# Mutating a minibinder against peptidoglycan-associated lipoprotein

The binder covered a surface of bacterial peptidoglycan-associated lipoprotein formed by a helical stretch and neighbouring loops, where exposed tyrosine and leucine side chains lay among charged residues.

Target sequence: MNFKLLGALGLAVVLAACSDKANTGASTGAGASAQETGAAPGSEADLVANVGDRVFFELNQNNLSSDAQATLDKQAAWLARYPQVSIQIAGNCDDRGTEEYNIALGQRRANAARDYLVAKGVSPSRISTISYGKDRPTADGDDEQSWAQNRNAITSVK

Starting binder, 85 residues: GKFKLKNLSEEQFEKVLKFLEKNFGDGADQILYYAENSGSSPAALAKLASMIEDFFEDVREMGLKSSYRLIEEFFEENPELLESN

The two are predicted to dock like this:
Amino acid sequence: MNFKLLGALGLAVVLAACSDKANTGASTGAGASAQETGAAPGSEADLVANVGDRVFFELNQNNLSSDAQATLDKQAAWLARYPQVSIQIAGNCDDRGTEEYNIALGQRRANAARDYLVAKGVSPSRISTISYGKDRPTADGDDEQSWAQNRNAITSVK
Amino acid sequence: GKFKLKNLSEEQFEKVLKFLEKNFGDGADQILYYAENSGSSPAALAKLASMIEDFFEDVREMGLKSSYRLIEEFFEENPELLESN
Repeated sequence: MNFKLLGALGLAVVLAACSDKANTGASTGAGASAQETGAAPGSEADLVANVGDRVFFELNQNNLSSDAQATLDKQAAWLARYPQVSIQIAGNCDDRGTEEYNIALGQRRANAARDYLVAKGVSPSRISTISYGKDRPTADGDDEQSWAQNRNAITSVK
Repeated sequence: GKFKLKNLSEEQFEKVLKFLEKNFGDGADQILYYAENSGSSPAALAKLASMIEDFFEDVREMGLKSSYRLIEEFFEENPELLESN
């Protein structure tokens, strides 16, 4: 094994490379490119990565918690920044119960999120709603942690 | 509403709660959570019964005919759980 080569590289390259070349990387915006991660402004990827696309519901409720309201506030601000964007809000349920009941519950959840955004100034014409009931699970488990992840309203870009 | 519960034992409540979890899961979670955490005092059981009755009324008011039919069938099979009327 060739330890002489490894030792020489560790000392000389580290000191000289850091001193001489840092300016070029910083001026070309390499850090900015890595931080953007390819999400186009106003895209669905931007919404998911930088805003939050989903809110969760507690126990048989379509009422919005303070955490859900904070996420929807960020969505409203994002929609104001990108006025050409229209969204769909999909209401979802965990996999217990009947399809008929869960479709109705999912619609109540989607409507609650829509009404909140409208109250924050988002035009109703930019928002459509749908319910998937229990047909689009986020998590597959048979436990409360999985079910809580499935009780949601998810915003997507149309 | 139509389904007024009599004073149920804990065992009888358990039967109703299993029916709710099986058929209404997500929609019944508040009731199931309360039942697991409230104890069994007369006041706690009275509130549990009220929550269950309110849930059945909500299903009726939503116009969910097949879901409401499941409730009707449950009490046809378990008429002893209802007050006489």

All structures and binding outcomes here were computed predictions, not measurements. Each design was compared with the best so far, called the parent sequence.

1. With glycine 25 to lysine and aspartate 26 to leucine, in binder helix 2, interaction was predicted to be disfavoured. Asp26 had formed a salt bridge with target Arg109 and hydrogen-bonded to the backbone of target Asp94. The variant could not be placed reliably. Leucine's lack of charge may explain this, although bulk at position 25 could also have interfered.

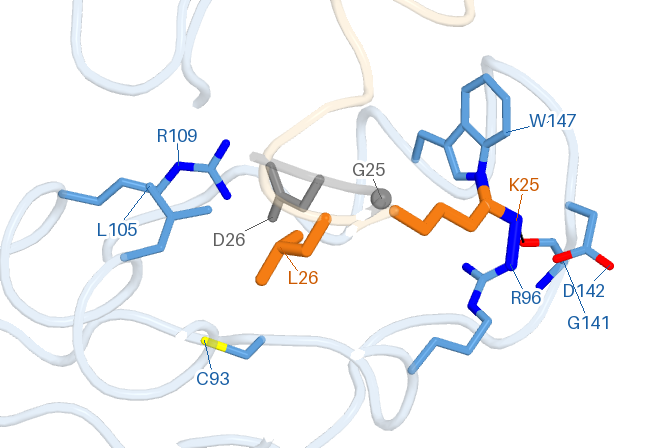
Glycine 25 to lysine and aspartate 26 to leucine, with old side chains gray, new ones orange, and target residues, including Arg96, Leu105 and Arg109, blue. Throughout, dashed lines are the polar contacts of just the one model drawn; a bond that most other predictions lack is treated as absent in the text.

2. In the model, glutamine 30 to serine left the binder better at binding. Gln30, in helix 2, had rested against target Leu59, whereas serine only grazed it. A shorter polar side chain may have been easier to accommodate beside leucine. The mutation was kept.

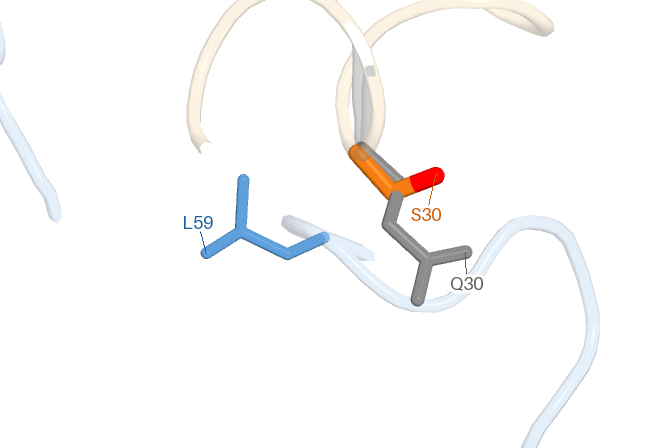
Glutamine 30 to serine beside target Leu59, with the old binder overlaid on the new pose.

3. Mutating aspartate 29 to alanine increased predicted affinity. This helix 2 aspartate had formed salt bridges with target Arg96 and Arg151, but also lay near the target's acidic Asp94 and Glu144. Alanine instead sat against target Leu59. Relief of repulsion and a nonpolar contact probably outweighed the lost bridges, and Ala29 was carried forward.

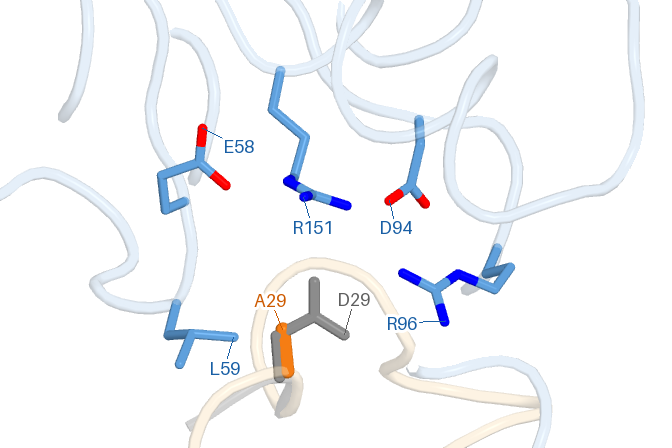
Aspartate 29 to alanine, with target Leu59, Asp94, Arg96 and Arg151.

4. With alanine 29 to methionine and phenylalanine 55 to alanine, modelled interaction was strongly disfavoured. Ala29 had touched target Leu59, and Phe55, in helix 3, had met target Tyr101. No dependable binding arrangement remained. Crowding at one site or loss of the ring at the other could have been responsible.

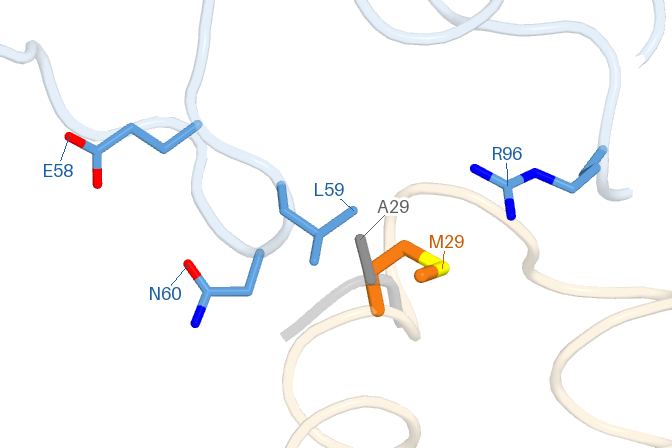
Alanine 29 to methionine, with target Glu58, Leu59, Asn60 and Arg96.

5. In the model, serine 30 to asparagine with tyrosine 68 to tryptophan made the binder better at binding. Asn30 lay against target Leu59, as serine by then did, while position 68, in helix 4, had no persistent target contact before or after. The contacts did not explain the gain, and both mutations entered the parent sequence.

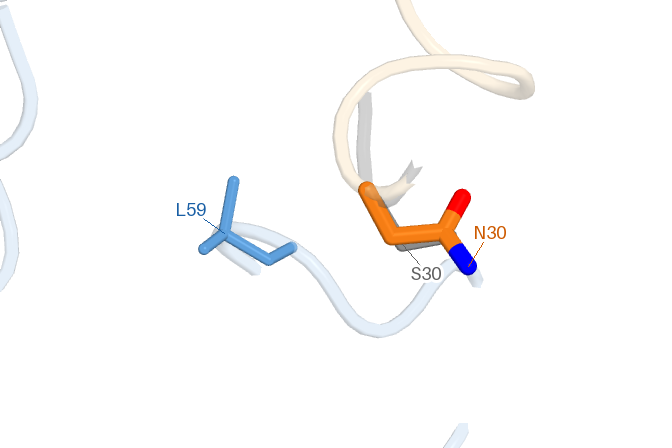
Serine 30 to asparagine beside target Leu59.

6. Introducing asparagine 23 to tyrosine and serine 67 to tyrosine greatly decreased predicted affinity. Asn23, in helix 1, had hydrogen-bonded backbone to backbone with target Thr98, and Ser67, in helix 4, had held target Glu100 through backbone and side chain. The variant's placement was uncertain. Either bulky ring may have prevented the close approach these bonds require.

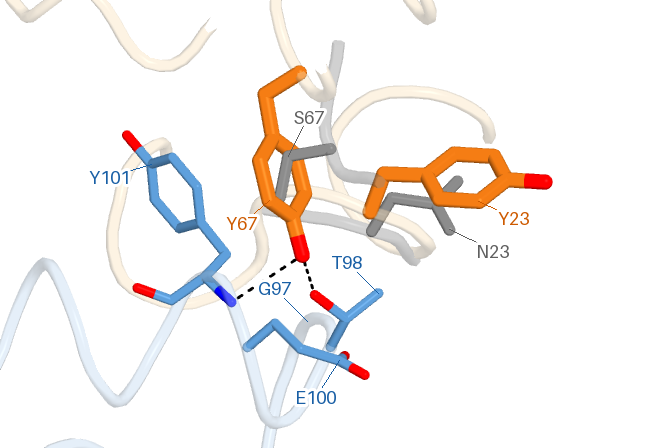
Asparagine 23 to tyrosine and serine 67 to tyrosine, with target Gly97, Thr98, Glu100 and Tyr101.

7. With serine 38 to glycine, computed interaction was essentially unaffected. Neither residue at this binder loop position made lasting contact with the target, so there was probably little to gain or lose. Ser38 stayed.

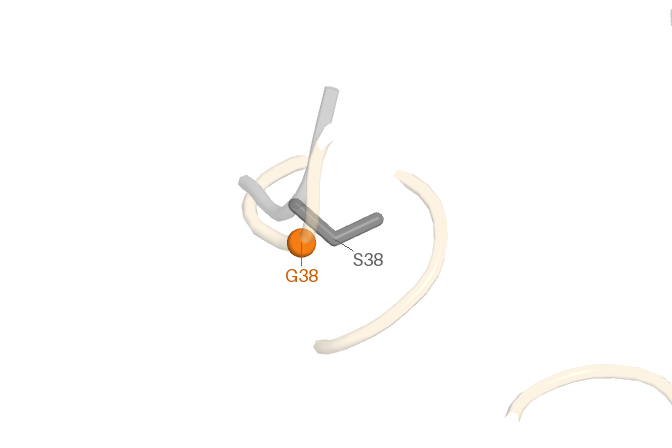
Serine 38 to glycine, with no target residue near enough to draw.

8. In the model, tyrosine 33 to histidine left the binder about as good at binding. Either ring reached from helix 2 to target Leu59, suggesting that both could cover it. Binder Asp26 gained a backbone hydrogen bond with target Arg96 without evident benefit, and Tyr33 was retained.

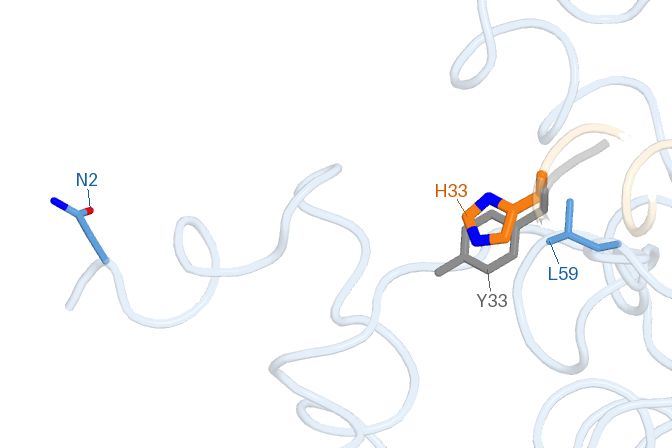
Tyrosine 33 to histidine, with target Asn2 and Leu59.

9. Mutating leucine 64 to histidine sharply decreased predicted affinity. From a binder loop, Leu64 had nestled against target Glu100, Tyr101 and Ala104. Histidine lost the Tyr101 contact, as did binder Phe55, while binder Ala29 and Asn30 parted from target Leu59. The polar ring apparently fitted this largely nonpolar patch poorly and unsettled the wider interface.

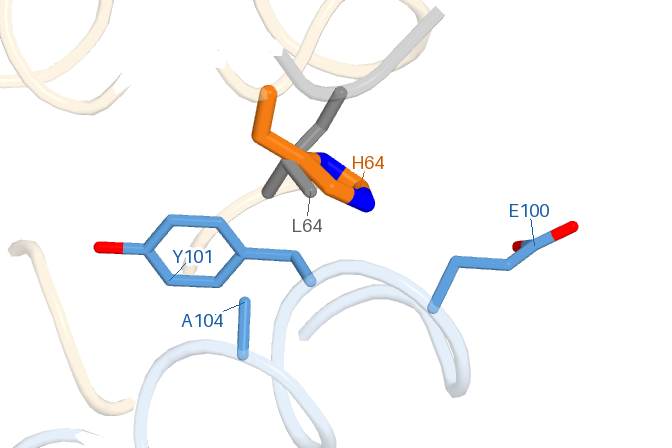
Leucine 64 to histidine, with target Glu100, Tyr101 and Ala104.

10. With alanine 29 to arginine and phenylalanine 55 to tyrosine, interaction was predicted to be heavily disfavoured. The original residues had contacted target Leu59 and Tyr101, respectively, but the variant found no convincing position. A long, positive side chain near target Arg96 may have been unwelcome, though the added hydroxyl at binder position 55 could also have contributed.

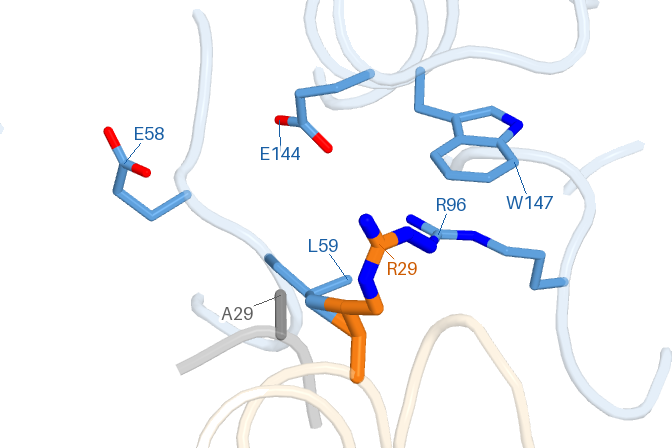
Alanine 29 to arginine, with target Glu58, Leu59, Arg96, Glu144 and Trp147.

11. In the model, asparagine 37 to tyrosine with leucine 64 to phenylalanine left the binder far worse at binding. The complex became poorly defined. Asn37, in helix 2, had made no regular target contact, so a poor fit of phenylalanine against target Tyr101 and Ala104 seemed the likelier cause, although the mutations were not separated.

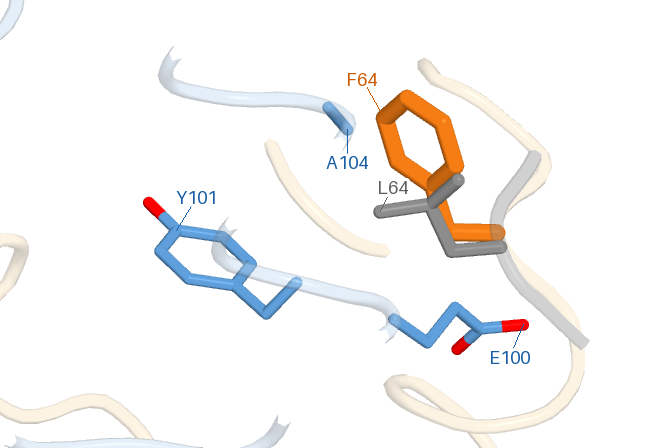
Leucine 64 to phenylalanine, overlaid on the earlier pose, with target Glu100, Tyr101 and Ala104.

12. Introducing glutamate 21 to aspartate and phenylalanine 24 to aspartate greatly decreased computed affinity. Glu21, in helix 1, had only brushed target Arg96 and Gly97, whereas Phe24, in the following loop, had leaned on target Tyr101. No reliable complex emerged. Exchanging that ring for a charge was a plausible cause, but was not tested alone.

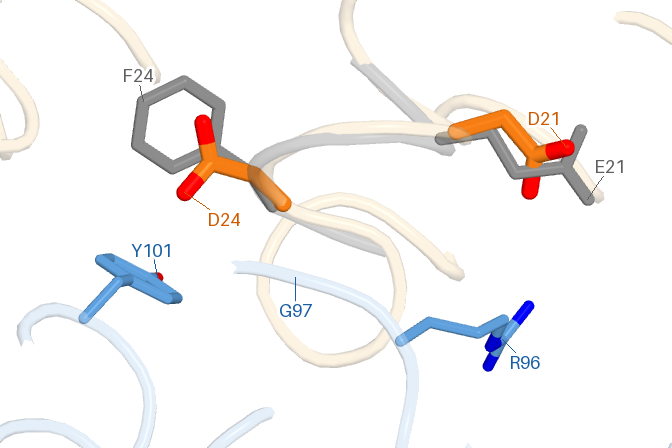
Glutamate 21 to aspartate and phenylalanine 24 to aspartate, overlaid on the earlier pose, with target Arg96, Gly97 and Tyr101.

13. With methionine 51 to glutamine, interaction was predicted to be favoured. Neither residue at this helix 3 position steadily touched the target, yet binder Gly25 and Asp26 gained backbone hydrogen bonds to the backbone of target Arg96. The effect was presumably indirect, perhaps a small shift in how the helices sat. Gln51 was kept.

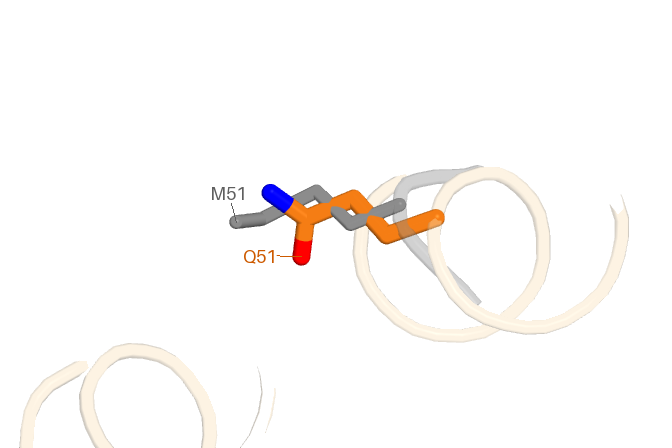
Methionine 51 to glutamine, with no target residue near enough to draw.

14. In the model, serine 66 to proline left the binder much worse at binding. The backbone of Ser66, in helix 4, had hydrogen-bonded to target Glu100. Proline has no amide hydrogen to donate, which may explain why the variant lacked a well-defined position on the target.

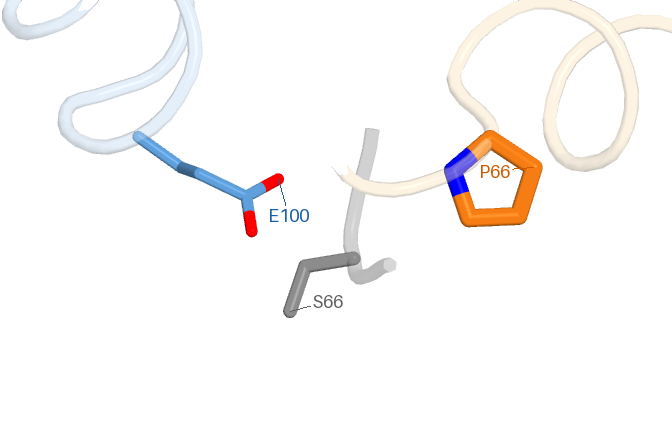
Serine 66 to proline, overlaid on the earlier pose, with target Glu100.

15. Mutating glycine 27 to leucine steeply decreased predicted affinity. The backbone of Gly27, in helix 2, had hydrogen-bonded to target Gln61, whereas the variant could not be seated with any certainty. There was probably too little room for leucine's side chain.

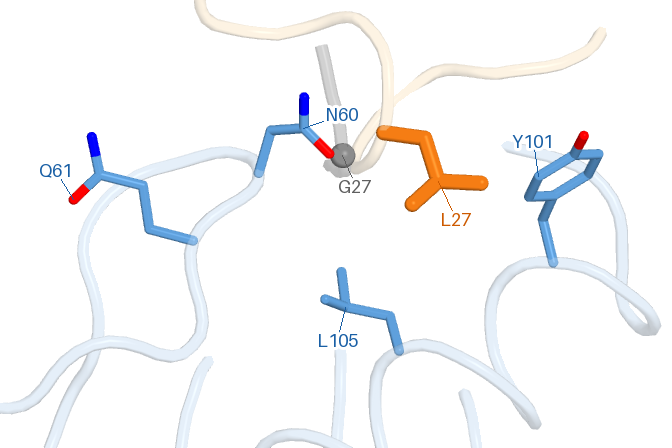
Glycine 27 to leucine, with target Asn60, Gln61, Tyr101 and Leu105.

Design 13 was the best overall, with a confidently modelled interface and far better predicted binding than the start. It carried aspartate 29 to alanine, glutamine 30 to asparagine, methionine 51 to glutamine and tyrosine 68 to tryptophan.

Final sequence: GKFKLKNLSEEQFEKVLKFLEKNFGDGAANILYYAENSGSSPAALAKLASQIEDFFEDVREMGLKSSWRLIEEFFEENPELLESN

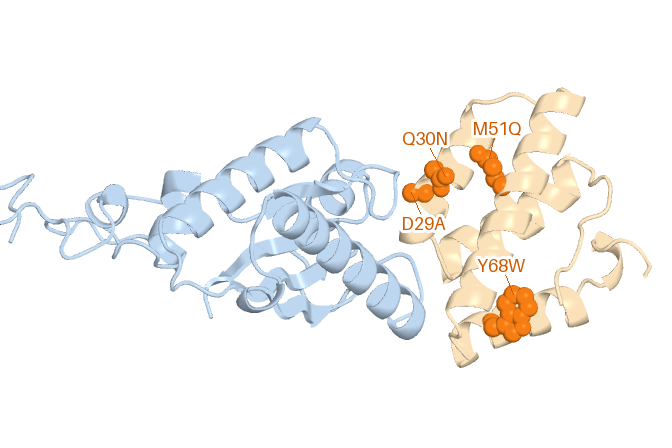
The final complex, with the target pale blue, the binder pale orange and side chains that differ from the start as orange spheres.

The predictions favoured a binder that surrounded target Tyr101 with nonpolar side chains, here Phe24, Phe55, Val59, Met62 and Leu64, and met target Leu59 with a small Ala29, a compact Asn30 and a ring at position 33. They also favoured keeping binder Asp26 and Asp58 opposite target Arg109 and Arg108, glycines 25 and 27 close to the target's loops, and serines 66 and 67 hydrogen-bonded to target Glu100. Single mutations argued against leucine at binder position 27, aspartate at 29, histidine at 64 and proline at 66. Paired mutations suggested, less certainly, avoiding extra bulk at 23, 25, 29, 64 and 67, and avoiding loss of the charge at 26 or the rings at 24 and 55.